Q: What is the target, and where is its site?

A: It is a cytochrome c from Chloroflexota, possibly a single domain of the protein. The site spans several helices and neighboring loops, mixing aromatic, greasy and charged side chains.

Q: Here is the target sequence: MLLLACTRGGSTAASAPSEVERGGQLYVANCQTCHGGPTGGGMMDIPPPHNSNGHTWHHSDCQIVEIVLDGPGQMGEMMRRMMGAPGGAPQMPAFRGQLAEADVRAVLAFIRTWWTPEQQEWQARVTRQAC

And here is the starting binder, a nanobody: EVQLVESGGGLVQAGGSLRLSCAASGFTFSLYEMTWYRQAPGKEREWVAAISDDGMIAYADSVKGRFTISRDNSKNTVYLQMNSLKPEDTAVYYCNVYIEVGRFFDFDYWGQGTQVTVSS

Structure prediction before any mutation:
Amino acid sequence: MLLLACTRGGSTAASAPSEVERGGQLYVANCQTCHGGPTGGGMMDIPPPHNSNGHTWHHSDCQIVEIVLDGPGQMGEMMRRMMGAPGGAPQMPAFRGQLAEADVRAVLAFIRTWWTPEQQEWQARVTRQAC
Amino acid sequence: EVQLVESGGGLVQAGGSLRLSCAASGFTFSLYEMTWYRQAPGKEREWVAAISDDGMIAYADSVKGRFTISRDNSKNTVYLQMNSLKPEDTAVYYCNVYIEVGRFFDFDYWGQGTQVTVSS
Repeated sequence: MLLLACTRGGSTAASAPSEVERGGQLYVANCQTCHGGPTGGGMMDIPPPHNSNGHTWHHSDCQIVEIVLDGPGQMGEMMRRMMGAPGGAPQMPAFRGQLAEADVRAVLAFIRTWWTPEQQEWQARVTRQAC
Repeated sequence: EVQLVESGGGLVQAGGSLRLSCAASGFTFSLYEMTWYRQAPGKEREWVAAISDDGMIAYADSVKGRFTISRDNSKNTVYLQMNSLKPEDTAVYYCNVYIEVGRFFDFDYWGQGTQVTVSS
């Protein structure tokens, strides 16, 4: 058996970076400009950061995947406009066609490393209940 | 309109206790999680504690074991009992509700805050 094949992990077809490492690359390319990094550094609290001080850890995995792939939808965008958020952050784009579900799950795995253990458990419980 | 009004802050010596309240109106309180944040001068706002609609609770490591979050749905009020206070707990404390309408529509609502000052 080849040691390199064993030490790379993942499937043979996906023997490159770990899910977390790949998620970090995708995060920098697609998310960080607006949402910032683990300690902030994004545009502002709007859009909210994905770290411990934001709201991302409140949502289930499947909800986060759906939001990233399909965006807030017509109802969500209509309500945002009705609440008078014209000076808010740019609209969150829908990434379907640019990112696959596995890509979004990799980004989530990366973001999860920023949360406290209590927040991780909260998010895991919400995921078990809703997904 | 959504309103959150914090009260119960004040000046207290280290080791003391305070109980914060947040009275909520303008939404169906029992359906939403409520959160306490705090912000010390010159620092970013930090998460302190959360309580879900069905009673799930989480605390920041810095306050775990000293602070207790609770809610009374009959009074539309969330509480933060703060015991064994330390000077580093000095901050403006904010109540927050994060309202999700439909699939992805979110609103962040904040109270005006209540000052907590812990002297040594």

How should I read the results?

A: All structures and binding effects here are model predictions, not experimental findings. Numbering runs sequentially along each chain rather than following an antibody scheme. Every mutation is in the binder, and each round is compared with the best design so far.

Q: With N96L, R103S and D108Y in CDR3, is the binder predicted to hold onto the target as well as before?

A: No, far less well, and no reliable pose emerges. Originally, binder Arg103 forms salt bridges with target Glu66 and Asp70, binder Asp108 hydrogen-bonds to target His55, and binder Asn96 grazes that histidine. Polar pairings may be lost, but no single mutation can be blamed.

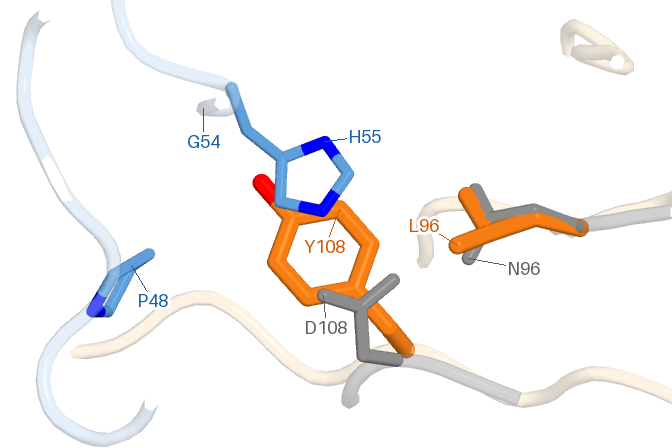
D108Y and N96L, overlaid on the earlier pose near target Gly54 and His55, with old side chains gray, new ones orange and target residues blue. Here and below, any dashes link polar atoms that lie close in one sampled model; a bond that most other predictions lack is treated as absent in the text.

Q: Is A58M, in CDR2, expected to increase affinity?

A: No; a large decrease is expected. Binder Ala58 rests against target Glu118, whereas the methionine variant has no dependable placement. The longer side chain probably lacks room.

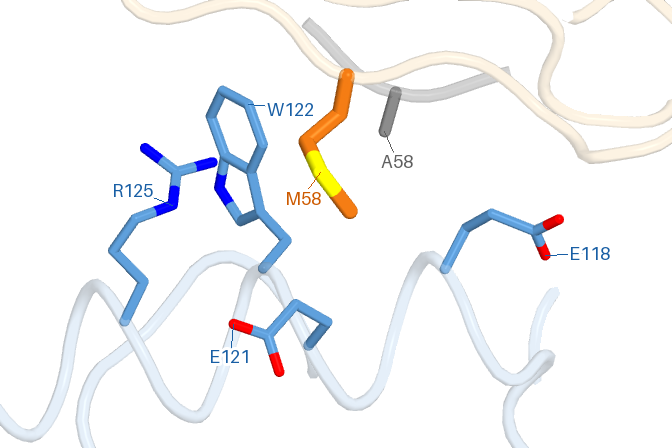
A58M beside target Glu118, Glu121, Trp122 and Arg125.

Q: For predicted binding, is E33L in CDR1 an upgrade or a downgrade?

A: An upgrade. Binder Glu33 packs against target His58 and Trp122 and hydrogen-bonds to the histidine. Leucine gives up that bond but still touches both rings, which plausibly prefer a greasy neighbor to a partly buried charge. E33L is carried forward.

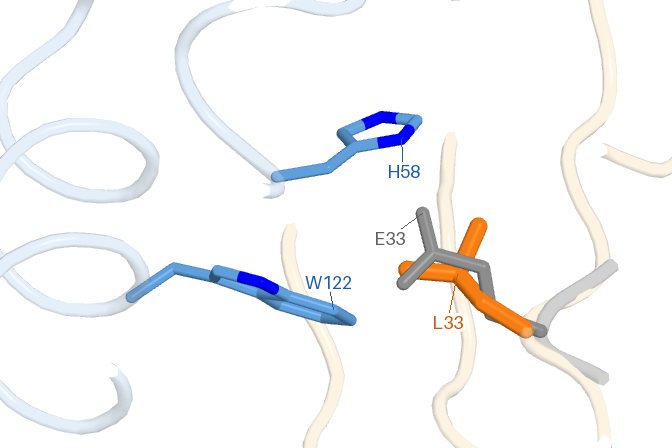
E33L with target His58 and Trp122.

Q: How would you classify the predicted effect of R103L: enhancing, neutral or detrimental?

A: Strongly detrimental. In the current design, binder Arg103 hydrogen-bonds to the backbone of target Gly71; with leucine, no convincing complex forms. A greasy side chain may suit this spot poorly, though that bond alone hardly explains so large a drop.

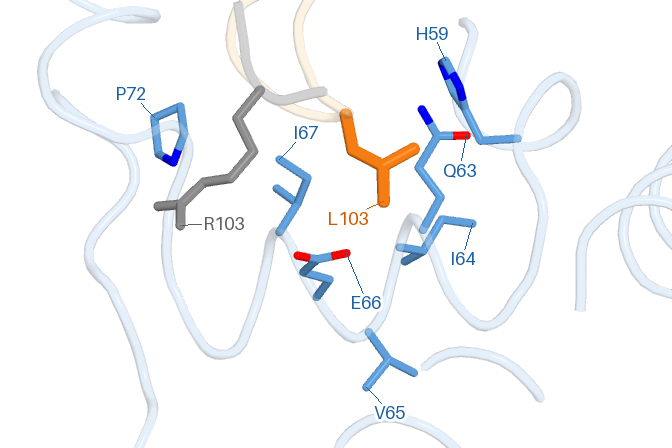
R103L, overlaid on the earlier pose near target Gln63, Glu66, Ile67 and Pro72.

Q: Does a variant with L33A, F105R and D108E keep its modelled grip?

A: No, it holds far less well and finds no reliable pose. Alanine shortens binder Leu33, which covers target His58 and Trp122. Arginine replaces binder Phe105 beside target Arg80, risking repulsion, and glutamate lengthens binder Asp108, the partner of target His55. Any of these could contribute.

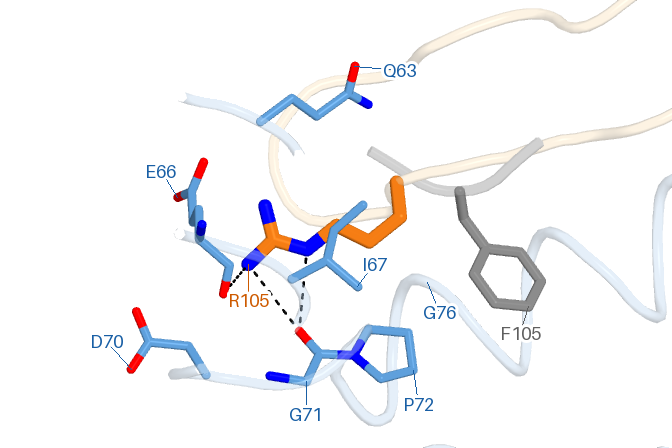
F105R with target Gln63, Glu66, Ile67, Asp70 and Pro72.

Q: Should A58Q raise the computed affinity?

A: No; it falls sharply. Binder Ala58 now sits against target Glu118 and Trp122, and glutamine leaves the pose uncertain. Since a polar and a greasy replacement both fare badly, size is the likelier problem.

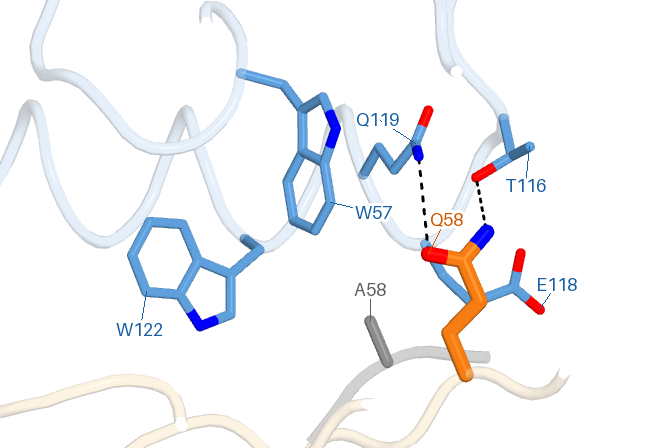
A58Q among target Trp57, Glu118, Gln119 and Trp122.

Q: Is Y59R, in CDR2, a predicted upgrade or downgrade?

A: An upgrade. Binder Tyr59 hydrogen-bonds to target Glu118 through its backbone; arginine keeps that bond and adds a salt bridge, a likely source of the gain. Binder Ala50, Ala58 and Asp61 also meet target Trp57, Gln119 and Thr116, respectively, while binder Glu100 loses its bond to target Gln63. Y59R is kept.

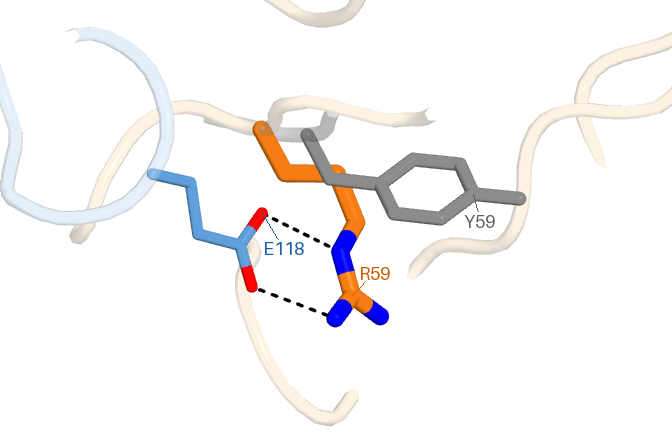
Y59R with target Glu118.

Q: Are I57N, R103G and F105L together enhancing, neutral or detrimental in the model?

A: Very detrimental. Binder Phe105 lies against target Met79, Arg80 and Met83, but leucine only brushes Arg80. Binder positions 57 and 103 make glancing contact both before and after. Reduced packing on the methionines is a plausible cause, though not isolated, and contacts with target Gln119 and Thr116 vanish too.

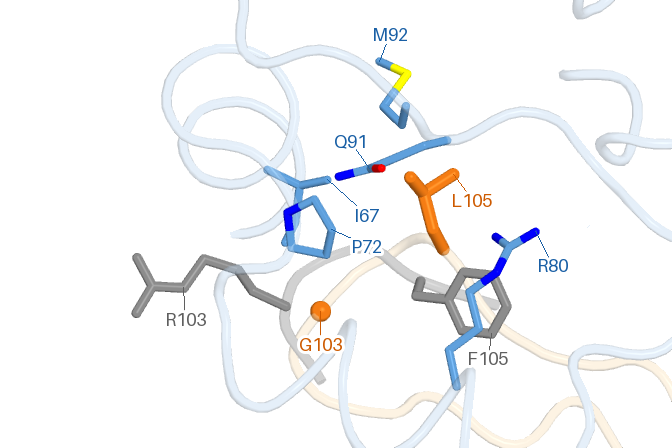
F105L and R103G near target Ile67, Pro72, Arg80 and Met92, with the old binder overlaid on the new pose.

Q: With R59S, F105T and Y109F, is the predicted hold as good as before?

A: No, it is much weaker. Binder Ser59 retains the backbone bond to target Glu118 but loses the salt bridge, and binder Thr105 gives up the packing on target Met79, Arg80 and Met83. Binder position 109 makes no lasting contact either way. The losses at separate patches may add up.

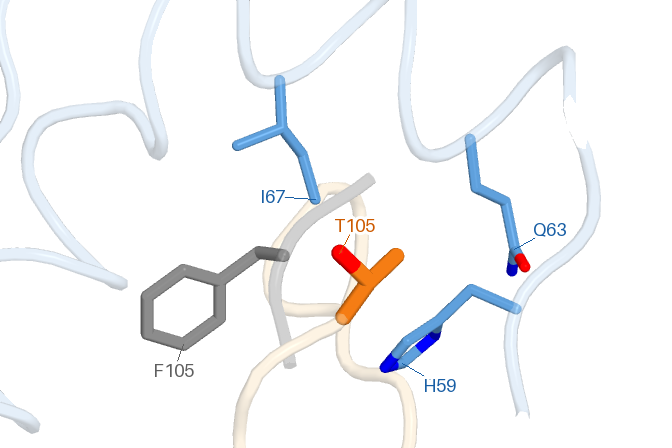
F105T near target His59, Gln63 and Ile67, with the old binder overlaid on the new pose.

Q: Are Y98F, F104L and F107I, all in CDR3, expected to increase affinity?

A: Yes, an increase is expected. Binder Phe98 keeps tyrosine's contact with target His55 and adds His58. Binder Leu104 touches target Ile67 and Met92, where phenylalanine touched Gln63 and Ile67. Binder Ile107 settles on target Met83, previously only grazed, and binder Val101 reaches target Met79. Aliphatic side chains seem to fit this greasy surface well, but the credit is shared. All three mutations carry forward.

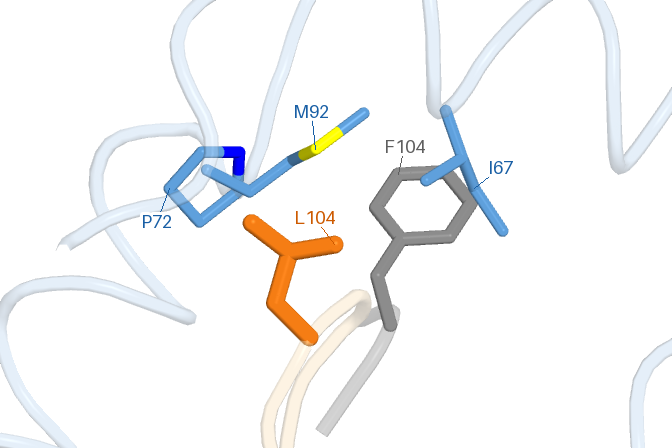
F104L with target Ile67, Pro72 and Met92, with the old binder overlaid on the new pose.

Q: Do A50V, S52N and N96L make a predicted upgrade or downgrade?

A: A large downgrade. Binder positions 50 and 52 still touch target Trp122, and Val50 adds target Trp57, while binder Leu96 loses asparagine's faint contact with target His55. Despite new hydrogen bonds from the framework, binder Leu33 leaves target Trp122 and binder Ala58 leaves target Trp57 and Gln119. Extra bulk may displace these neighbors.

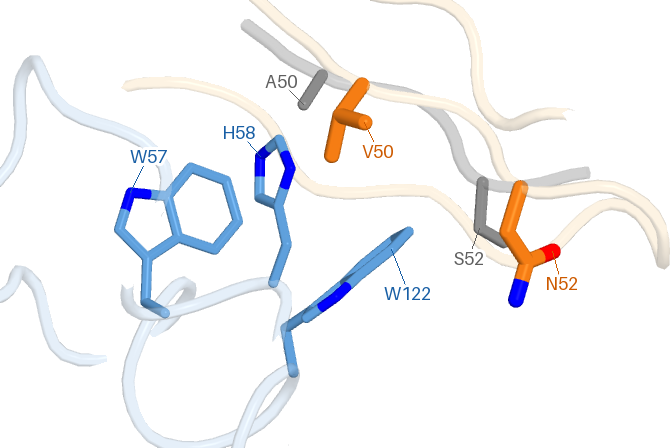
A50V and S52N with target Trp57, His58 and Trp122.

Q: How does the model classify R103G alone?

A: Neutral. Binder Arg103 now packs against target Glu66, Ile67 and Pro72, with a salt bridge to Glu66 and a hydrogen bond to the Gly71 backbone. Glycine merely skims the area, so those contacts apparently bring little net benefit, or added flexibility compensates. The best design so far keeps arginine.

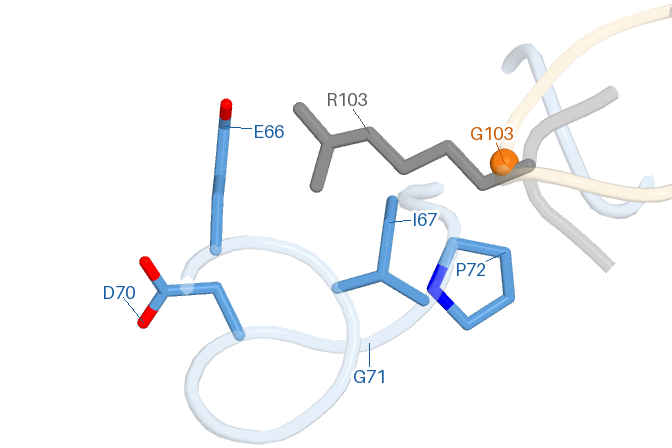
R103G with target Glu66, Ile67, Gly71 and Pro72.

Q: Is a variant with L33N, R59Y and F98L predicted to hold on as well?

A: No, far less well, with no trustworthy pose. It replaces binder Leu33 on target His58 and Trp122, binder Phe98 on target His55 and His58, and binder Arg59, the charged partner of target Glu118. Poorer ring packing and a missing salt bridge could both matter.

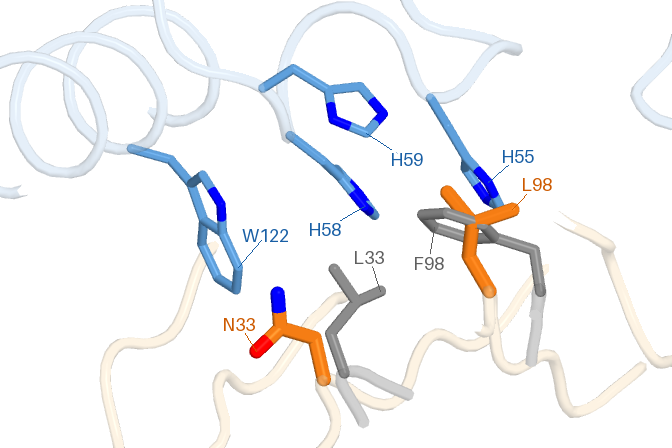
F98L and L33N with target His55, His58, His59 and Trp122.

Q: Is M56G, in CDR2, expected to increase affinity?

A: No; a large decrease is expected. Binder Met56 lies against target Trp122 and Arg125, which glycine scarcely reaches. Methionine's long, flexible side chain probably supplies valuable nonpolar cover, and glycine may also loosen the loop.

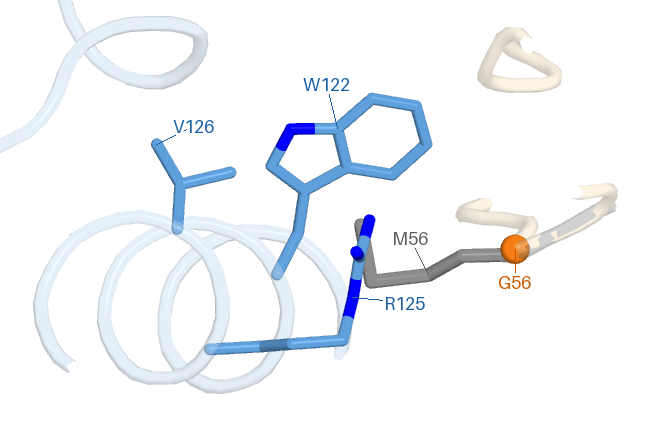
M56G with target Trp122, Arg125 and Val126.

Q: In the predictions, are R59S, F105Y and D108W an upgrade or a downgrade?

A: A steep downgrade. Binder Phe105 has no stable contact by now, whereas tyrosine touches target Met79 and Arg80 and bonds to the Arg80 backbone. Binder Trp108 still hydrogen-bonds to target His55 and adds target Asp45 and Gly54. But binder Ser59 loses both the salt bridge and the backbone bond to target Glu118, and nearby packing recedes. The new CDR3 contacts apparently fail to compensate.

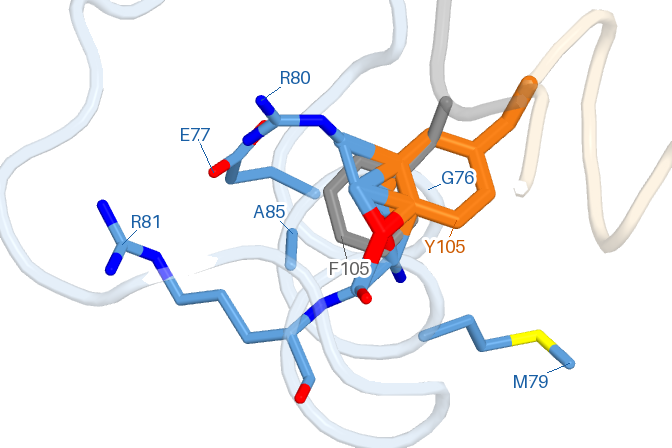
F105Y near target Met79 and Arg80, with the old binder overlaid on the new pose.

Q: Is R59Y alone predicted to be enhancing, neutral or detrimental?

A: Detrimental. Binder Tyr59 keeps the backbone bond to target Glu118 without the salt bridge. Binder Ala58 also loses target Trp57 and Gln119, and binder Asp61 loses target Thr116. This reversal supports the idea that the charge pair helps seat the surrounding residues.

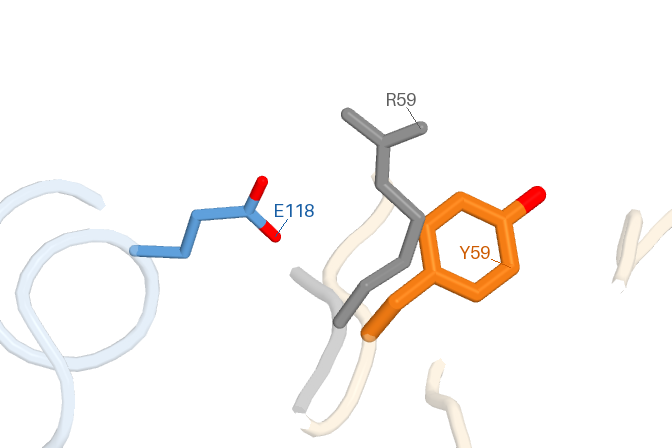
R59Y with target Glu118.

Q: With A58Y, L104Y and D108Y, does the modelled hold stay as firm?

A: No, it weakens greatly, and the binder cannot be placed reliably. Tyrosines replace binder Leu104 on target Ile67 and Met92, binder Asp108 on target His55, and binder Ala58, nestled among target Trp57, Glu118, Gln119 and Trp122. Crowding at binder position 58 would fit the earlier rounds, but is not isolated here.

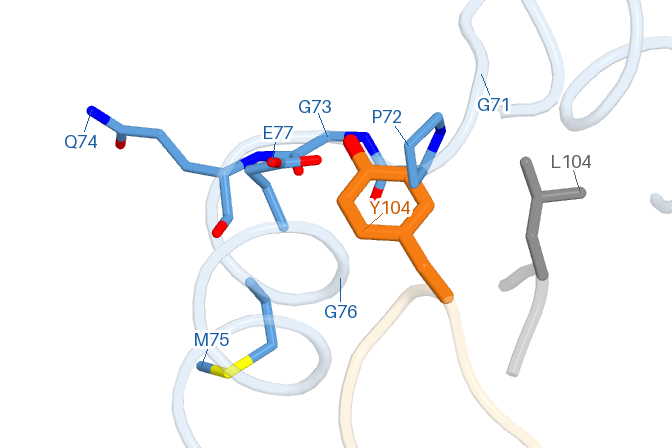
L104Y, overlaid on the earlier pose near target Gly71, Pro72 and Met75.

Q: Should S52Q, G102K and R103L increase the predicted affinity?

A: No; a decrease is expected. Binder Gln52 touches target Trp122 as serine did, and binder Lys102 reaches target Pro72, where glycine only grazed target Gly76. Binder Leu103 keeps target Ile67 but drops Glu66, Gly71 and Pro72. Glycine tolerates losing arginine's polar bonds, so their loss is an incomplete explanation; leucine itself or the accompanying mutations may be responsible.

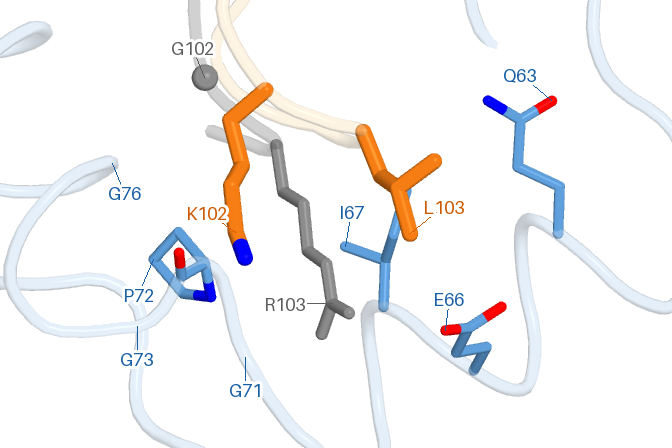
R103L and G102K near target Glu66, Ile67, Gly71 and Pro72.

Q: Which design comes out best overall?

A: The one from round ten, carrying E33L, Y59R, Y98F, F104L and F107I. It is predicted to bind far better than the start, with moderate confidence in its interface.

Its sequence is: EVQLVESGGGLVQAGGSLRLSCAASGFTFSLYLMTWYRQAPGKEREWVAAISDDGMIARADSVKGRFTISRDNSKNTVYLQMNSLKPEDTAVYYCNVFIEVGRLFDIDYWGQGTQVTVSS

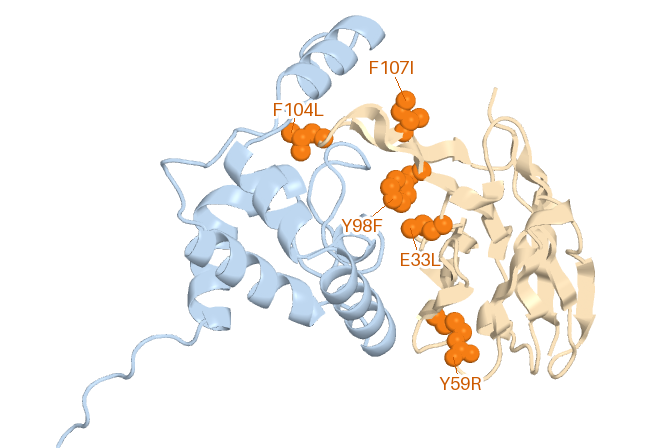
The final complex, with the target pale blue, the binder pale orange and side chains that differ from the start as orange spheres.

Q: What does this target want from a binder?

A: The predictions favor nonpolar cover for target His58 and Trp122, from binder Leu33 and Met56, and a positive charge at binder position 59 facing target Glu118. Binder position 58 does best as a small alanine. Binder Phe98, Leu104 and Ile107 are favored as a set, against the target's histidines, Ile67 and methionines. Binder Asp108 bonds to target His55, and framework Tyr37 and Trp47 to target Asn53, though their separate worth is untested.

The predictions disfavor enlarging binder position 58, removing the side chain at 56, or losing the charge at 59. Binder position 103 accepts arginine or glycine, but variants with leucine there fare worse. Added contacts alone are a poor guide when the packing around target Glu118 and Trp122 gives way.